User: The target is a MarR family transcriptional regulator from Candidatus Aminicenantes bacterium.

Target sequence: MNMESENTGSENLESEIFSCLRRTINAVEIYSSKLKDKTGLNASQLSCLLVLEKTGPLSLSKLSKHVYLSPSMITSIVDQLEKRDLVERTRKSADRRVILIELTEKGKEVAQTALPSFQEQLTNNLKHLKEEEKKTLFDNLNKLLSIIVSEVLIDSSLLGGENRLVEVESSVLKQEGDS

Starting minibinder sequence: MSEERREKLKEFLIELFEEGWDADNETRRRAFREFRRKVKENGFSEEDVEEVLRNNPQARIKFIILFLRVVFGSQ

In silico complex, binder last:
């Protein structure tokens, strides 16, 4: 079945990094599922509560931008949260027509209880690192982000489709050894 | 990068996430290709995209997760 020849033990770092990334995404999915089971809220709903808890009241437009969801999805999420008495729409008199989304007391309790446990666990574990180690981790995570951005913006086969491999002559890039 | 351009890039990210988040992987790949096209057509560099993502944790997390779902073929 596994015919594979990778057996030559080439645990090169690229392969190990991919393994770590796979385990990371799996852990994120498991955590999200447990949070949903515990709170009855999905990740998008919780993100809205967290943003509001941190920033205070926001318009739908500003909330949409903070959580990176379309206006129609934000409206639907806010309607769902309002039905559960976790947020409310208020009108601030100074702006006459501005409607703001604000946490209720129940919403504050959910935001403080549900998310602090995840963030507190990670933060507490990171406290054991020296400042130098934390900076190294931060720098390396930013390098990973740069790699991902580059993969998305290059016409790579990972995304399929566009035949943007028509390398302008840059086919000689191999001679230069670039990044 | 100007605030106006930063906001435009955020709109492209929102479109990427709305199309790709709950979709199958072929649709996710298409959403990433559309994001790439819009980024290039509007003259954004890789550094511009990185700046927005580094300064916006919600977008950063979604971007990474969505990409990893494409790579690993899972939900």
């Amino acid at each position: 079945m596994n015919m594979e020849s990778e057996n030559t033990g080439s645990e090169n770092l690229e392969s190990e990094i991919f393994s770590c990334l796979r385990r990371t995404i799996n852990a994120v999915e498991i955590y999200s599922s447990k949070l949903k089971d515990k709170t009855g809220l999905n990740a998008s709903q919780l993100s809205c509560l967290l943003v509001l808890e941190k920033t205070g009241p926001l318009s739908l437009s500003k909330l949409s931008k903070h959580v990176y969801l379309s206006p129609s999805m934000i409206t639907s999420i806010v309607d769902q949260l309002e039905k559960r008495d976790l947020v409310e729409r208020t009108r601030k008199s100074a702006d006459r027509r501005v409607i703001l989304i604000e946490l209720t007391e129940k919403g504050k309790e959910v935001a403080q209880t549900a998310l602090p446990s995840f963030q507190e666990q990670l933060t507490n574990n990171l406290k054991h690192l020296k400042e130098e180690e934390k900076k190294t981790l931060f720098d390396n995570l930013n390098k990973l982000l740069s790699i991902i951005v580059s993969e998305v913006l290059i016409d790579s086969s990972l995304l399929g489709g566009e035949n943007r491999l028509v390398e302008v002559e840059s086919s000689v890039l191999k001679q230069e050894g670039d990044s | 990068m100007s605030e106006e351009r930063r906001e435009k890039l955020k709109e492209f990210l929102i479109e990427l996430f709305e199309e790709g988040w709950d979709a199958d992987n072929e649709t996710r790949r298409r959403a990433f290709r559309e994001f790439r096209r819009k980024v290039k057509e509007n003259g954004f560099s890789e550094e511009d995209v990185e700046e927005v993502l580094r300064n916006n944790p919600q977008a950063r997390i979604k971007f990474i997760i969505l990409f990893l779902r494409v790579v690993f073929g899972s939900q």

Model: Every structure and binding outcome discussed here is predicted by a model, not measured.

User: With the starting binder as the reference, what do E46P, E50V and A59M do?

Model: The mutant is predicted to be neutral, so the reference stays. Pro46 gives up the glutamate's hydrogen bond to target Ser150 and touches only Leu153. Val50 loses a hydrogen bond to target Ser146 but still rests against it and Val149, while Met59 meets target Tyr68 as alanine did. Those hydrogen bonds appear dispensable here.

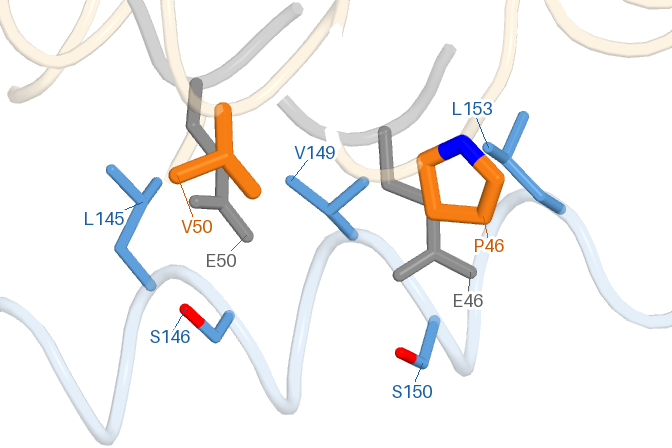
E46P and E50V near target Ser146, Val149, Ser150 and Leu153, with old side chains gray, new ones orange and target residues blue. Throughout, dashed lines are the polar contacts of just the one model drawn; the text counts only contacts that most of the models share.

User: What about E18D, W21I, E50V and K62M?

Model: This mutant scores far above the reference and replaces it, so all four substitutions carry forward. Asp18 keeps the hydrogen bond to target Ser70, adds one to its backbone and touches Met73. Trp21 had no stable contact, whereas Ile21 settles against target Ala43, Ser44 and Leu69. Val50 stays beside target Ser146 and Val149, and Met62 loses the lysine's bond to the target Val67 backbone. Smaller side chains at 18 and 21 may let the first helix sit closer, though neither change is isolated.

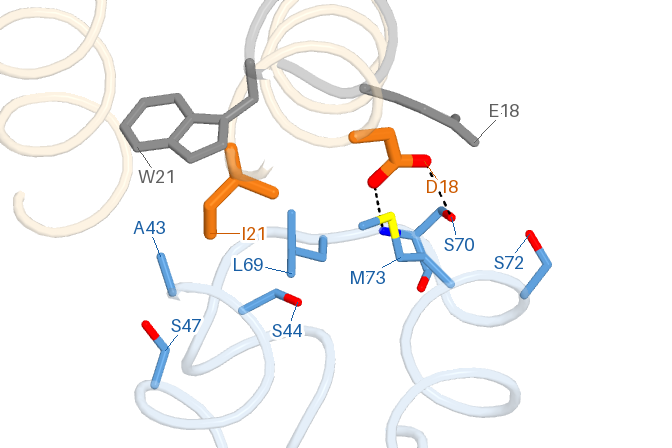
E18D and W21I with target Ala43, Ser44, Leu69, Ser70 and Met73.

User: How does that reference respond to D18S, I21L, F35P and E46D?

Model: The mutant comes out far behind in the prediction. The model cannot place it reliably, so its contacts are unknown. It alters binder Asp18 and Glu46, which hydrogen-bond to target Ser70 and Ser150, and replaces Phe35, a partner of target Val152. Proline may also distort the second helix.

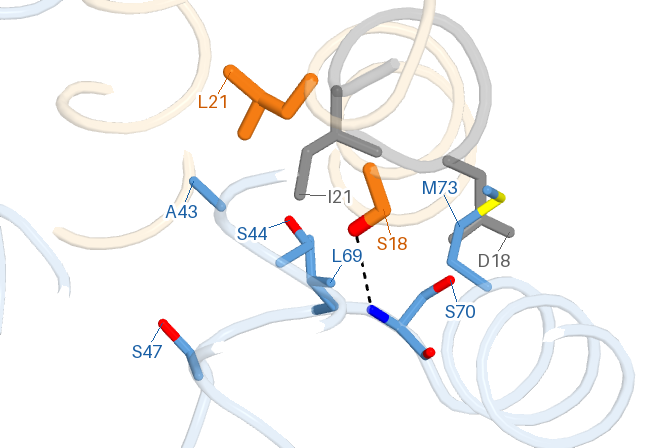
D18S and I21L with target Ala43, Ser44, Leu69 and Ser70.

User: And I21Y, R36S, F63Y and S74N?

Model: By the model, this one is much less likely to bind. Tyr21 touches only target Ser44, losing Ala43 and Leu69. Ser36 keeps a hydrogen bond to the target Val152 backbone but loses the arginine's salt bridge to Asp155. Tyr63 retains the phenylalanine's contacts, and Asn74 stays clear of the target. The losses at 21 and 36 are the plausible causes.

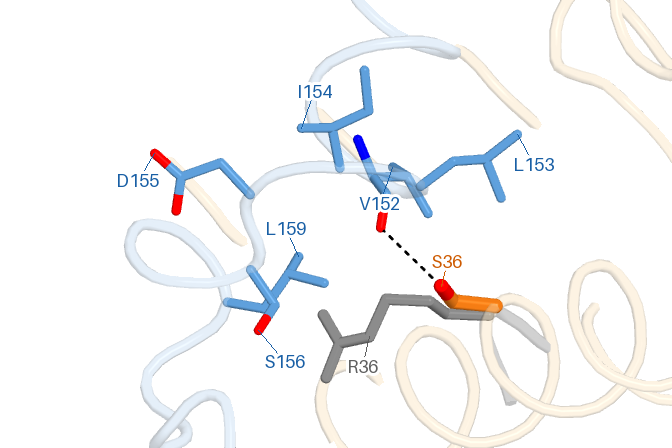
R36S with target Val152, Leu153 and Asp155.

User: What happens with F17R, D18P and F67H?

Model: They are predicted to be strongly deleterious. Arg17 trades contact with target Tyr68 for Leu69 and a hydrogen bond to Ser44. Pro18 loses the bonds to target Ser70, and binder Ile21 loses its partners too. His67 still meets target Ile148, Glu151 and Val152, so the damage seems centered on the first helix.

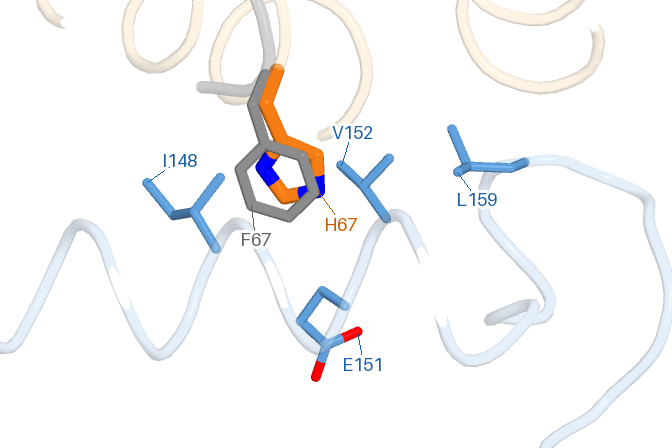
F67H with target Ile148, Glu151 and Val152.

User: How do L13F, D22N, R33E and L68V fare?

Model: The mutant scores below the reference. Binder Asp22 hydrogen-bonds to target Asn42, Ser44 and the backbone of Ala43 and Ser44, but Asn22 holds none of these, perhaps because a neutral amide is a weaker acceptor than a carboxylate. Glu33 loses the arginine's bond to the target Leu159 backbone. Phe13 gains target Tyr68, and Val68 adds Leu21 and Arg22 to Ile25, apparently without making up the loss.

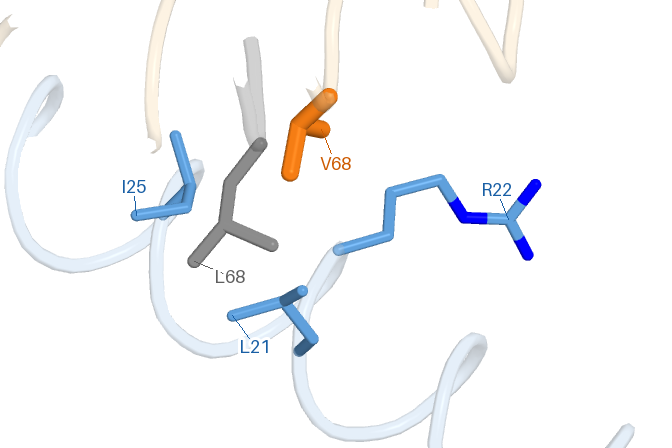
L68V with target Leu21, Arg22 and Ile25.

User: What do K10N, I21K, L53F and I64G give?

Model: They leave the binder far behind in the prediction. Lys21 keeps only target Leu69 and brings charge to an uncharged patch. Gly64 loses target Leu145 and hardly reaches Ile148, probably leaving a cavity and loosening its helix. On the other side, Asn10 adds a hydrogen bond to target Tyr68, and Phe53 reaches Val149 as well as Leu145.

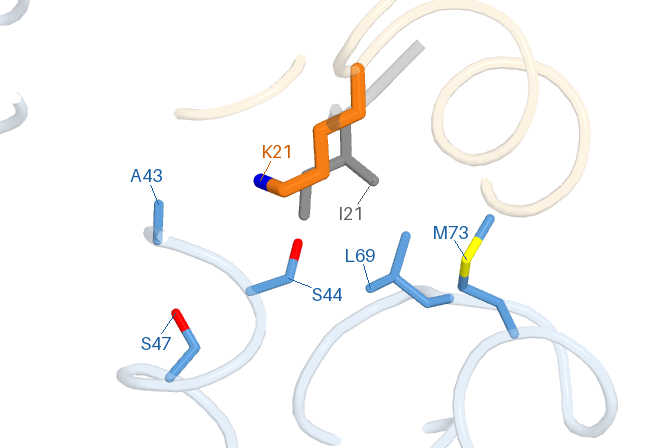
I21K with target Ala43, Ser44 and Leu69.

User: And K10M, I21L and K40L?

Model: The predicted effect is neutral, and the reference is unchanged. Leu21 loses target Ala43 but keeps Ser44 and Leu69, suggesting that a similar aliphatic side chain will do. Met10 lies against target Tyr68 as lysine did. Leu40 gives up a hydrogen bond to the target Leu153 backbone at no evident cost.

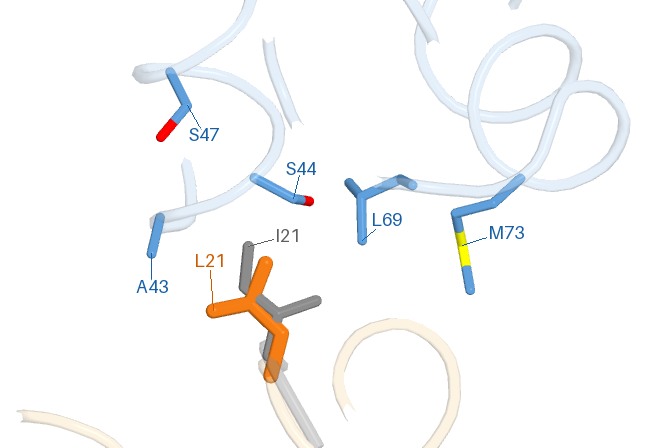
I21L with target Ala43, Ser44 and Leu69.

User: What about E46M, F67L, R69K and F72Y?

Model: The model makes this mutant less likely to bind. Leu67 loses target Glu151, Lys69 loses the arginine's salt bridge to Glu29, and Tyr72 loses Ile25. Met46 exchanges the hydrogen bond to target Ser150 for added contact with Val149 and Ile154. The fourth helix's looser hold may explain the decline.

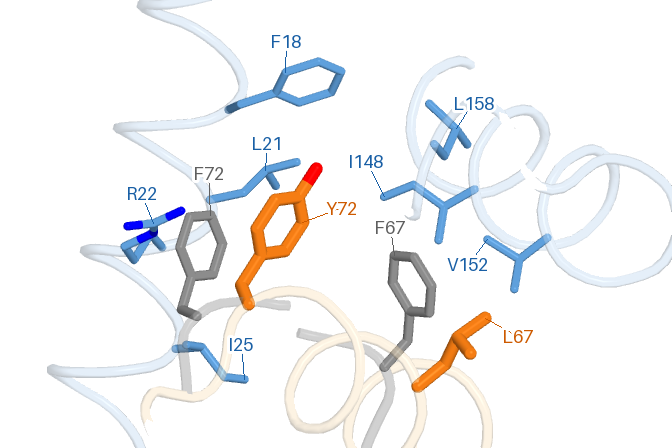
F72Y and F67L with target Phe18, Leu21, Arg22, Ile25, Ile148 and Val152.

User: How do R33I, M62V, V70Y and S74R compare?

Model: Together they are predicted to be deleterious. Ile33 touches target Leu159 but no longer bonds to its backbone, and Val62 loses a faint contact with Val67. Tyr70 makes fuller contact with target Leu158 and Leu159, while Arg74 finds no partner. Binder Ile21 also loses target Ala43 and Leu69, but the contacts give no clear cause.

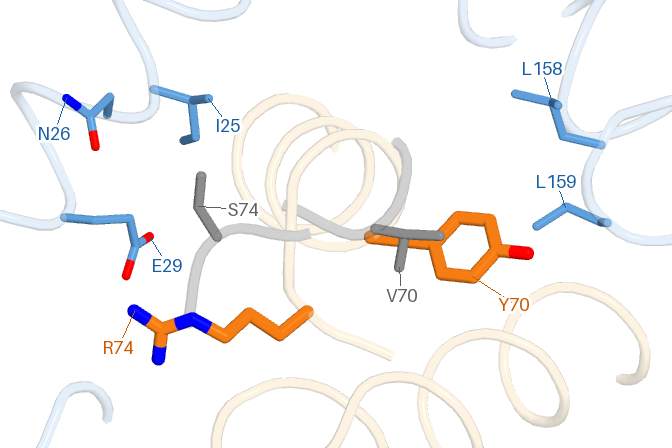
V70Y and S74R with target Ile25, Glu29, Leu158 and Leu159.

User: And I21F, D22A and R69H?

Model: This mutant scores far below the reference. Neither Phe21 nor Ala22 holds on to the target around Ala43 and Ser44, and binder Asp18 loses its bond to the target Ser70 backbone. His69 keeps target Ile25 but not the salt bridge to Glu29. A ring at 21 may fit poorly, and alanine cannot supply the aspartate's side-chain hydrogen bonds.

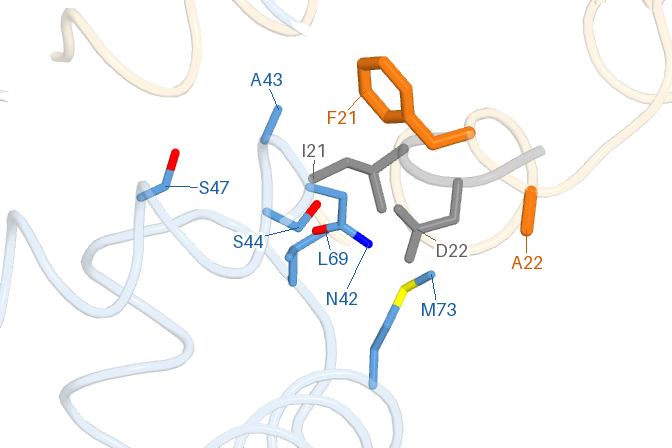
D22A and I21F with target Asn42, Ala43, Ser44 and Leu69.

User: What comes of D18L, F32E, R60N and F63L?

Model: The prediction puts them far behind, with no trustworthy binding arrangement to inspect. Leucine cannot reproduce binder Asp18's hydrogen bonds to target Ser70, and glutamate puts charge where Phe32 met target Val152 and Leu159. The side chains at 60 and 63, which covered target Leu145, Ile148, Val149 and Val152, also shrink. Any of these could contribute.

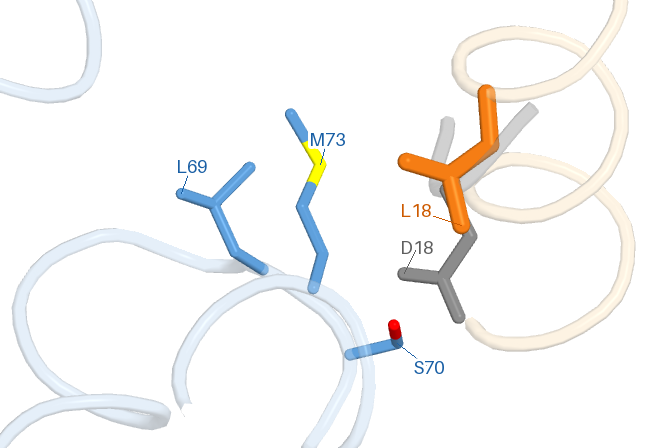
D18L with target Leu69, Ser70 and Met73.

User: What about I14S, D18W, I21V and E46P?

Model: Binding becomes much less likely, by the model. Ser14 only grazes target Tyr68 and Leu69, where isoleucine made firm contact. Trp18 keeps target Met73 but loses the bonds to Ser70, and Val21 just brushes Ser44. Pro46 again touches only target Leu153. It appeared earlier in a neutral mutant, which points toward the first helix.

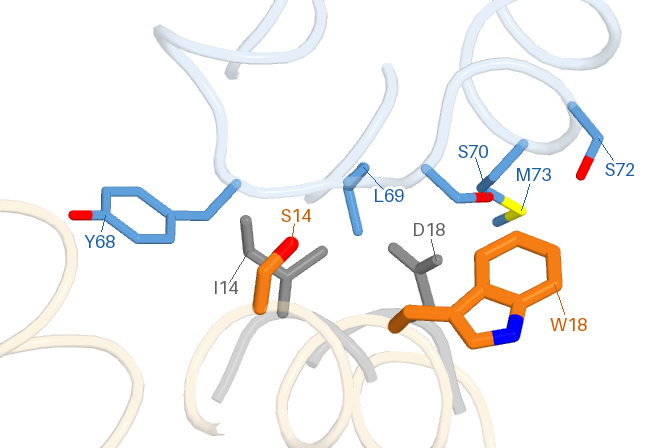
D18W and I14S with target Tyr68, Leu69, Ser70 and Met73.

User: And F35Q, A59L, L68F and F72Y?

Model: A strongly deleterious effect is predicted. Gln35 loses target Val152, and Leu59 stays against Tyr68. Phe68 adds target Leu21 and Ile148, but Tyr72 keeps only Arg22, losing Phe18, Leu21 and Ile25. The larger residue at 68 may displace its neighbor, and tyrosine's hydroxyl may suit that hydrophobic patch poorly.

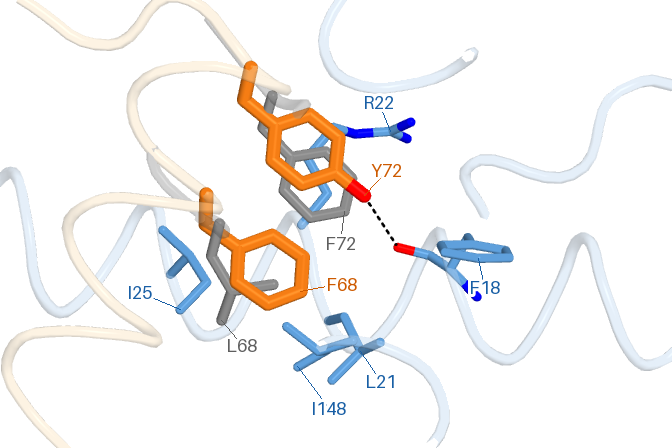
F72Y and L68F with target Phe18, Leu21, Arg22, Ile25 and Ile148.

User: What do F32Y, K40A and I61E do?

Model: The mutant comes out level in the prediction and is not adopted. Tyr32 preserves the ring's contacts with target Val152 and Leu159, and position 61 is off the interface either way. Ala40 drops the bond to the target Leu153 backbone, which again seems unnecessary.

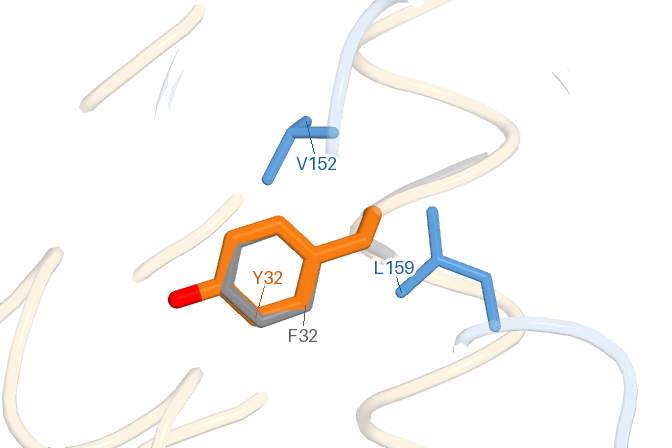
F32Y with target Val152 and Leu159.

User: How about I21V, R29E and F32Y?

Model: It scores about the same as the reference, which stays. Val21 retains only target Ser44, Glu29 skims Leu159 where arginine lay against it, and Tyr32 keeps only Val152. Since Tyr21 also kept Ser44 in a far poorer mutant, compactness at 21 may matter more than making every contact.

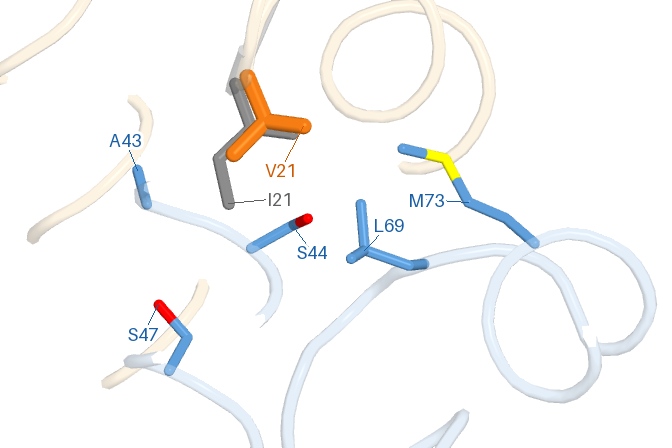
I21V with target Ala43, Ser44 and Leu69.

User: What if D18E, I21W and V50E restore those starting residues?

Model: The mutant falls far behind in the prediction. Glu18 still bonds to target Ser70 but not to its backbone, Trp21 has no stable contact, and binder Asp22 loses its contact with target Asn42. Glu50 regains its bond to target Ser146. Met62 remains, so it cannot account for the earlier gain alone. With E50V also seen in a neutral mutant, positions 18 and 21 are the likeliest source.

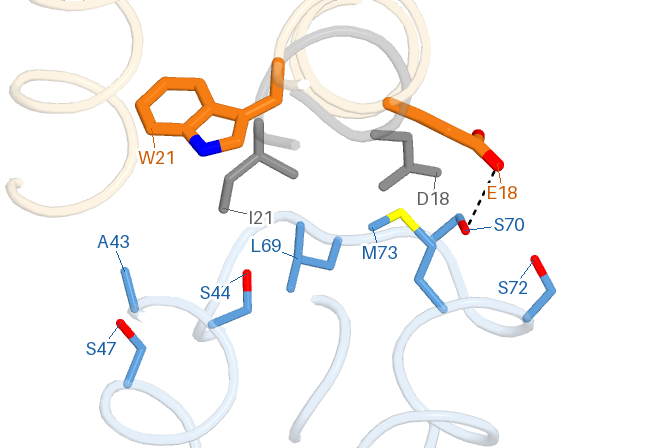
D18E and I21W with target Ala43, Ser44, Leu69, Ser70 and Met73.

User: And A59M, R60Q and I64M?

Model: These are predicted to be beneficial, and the mutant becomes the reference. Met64 keeps target Leu145 and Ile148 and also reaches Leu144. Gln60 stays against target Leu145 and Met59 against Tyr68, which binder Gln58 now touches in place of Asn56. Flexible methionine at 64 may fill the hydrophobic surface better, though the three changes are not separated.

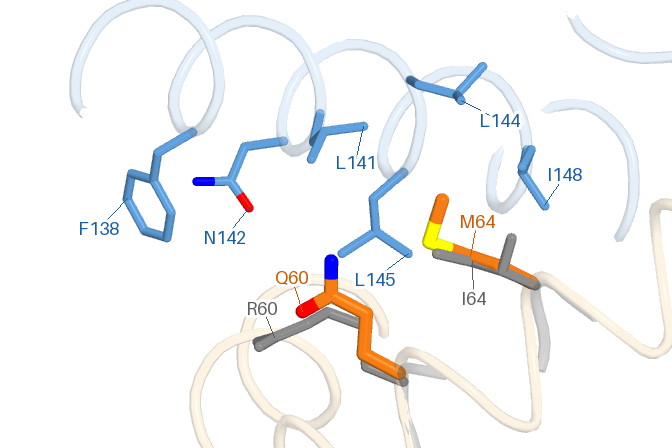
I64M and R60Q with target Leu144, Leu145 and Ile148.

User: Which design is best overall?

Model: That last mutant, which scores far above the start and has a confidently predicted interface. It carries E18D, W21I, E50V, A59M, R60Q, K62M and I64M.

Final sequence: MSEERREKLKEFLIELFDEGIDADNETRRRAFREFRRKVKENGFSEEDVVEVLRNNPQMQIMFMILFLRVVFGSQ

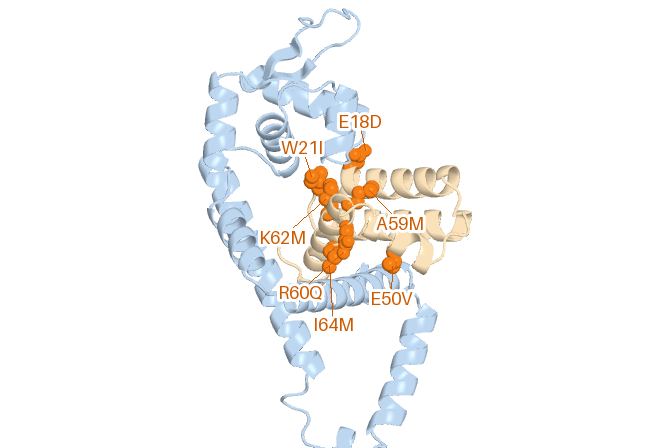
The final complex, with the target pale blue, the binder pale orange and side chains that differ from the start as orange spheres.

User: What does this target want from a binder?

Model: With the caution that substitutions come in groups, the predictions favor binder Asp18 bonding to target Ser70, Asp22 bonding around Asn42 to Ser44, and a compact aliphatic residue at 21: isoleucine, leucine or valine.

They also favor broad hydrophobic cover. Binder Ile14 and Phe17 meet target Tyr68, a ring at 32 and Phe35 meet Val152, and Phe63, Met64 and Phe67 cover the helix from Leu144 to Val152. Binder Phe72 sits against target Phe18, Leu21 and Ile25. Arginines at 36 and 69 supply salt bridges to target Asp155 and Glu29, while binder positions 40 and 61 look tolerant.

The predictions disfavor mutants that replace either aspartate, put a ring or lysine at 21, place proline at 18 or 35, or trade hydrophobic side chains at 14, 32, 35 or 64 for tiny or polar ones.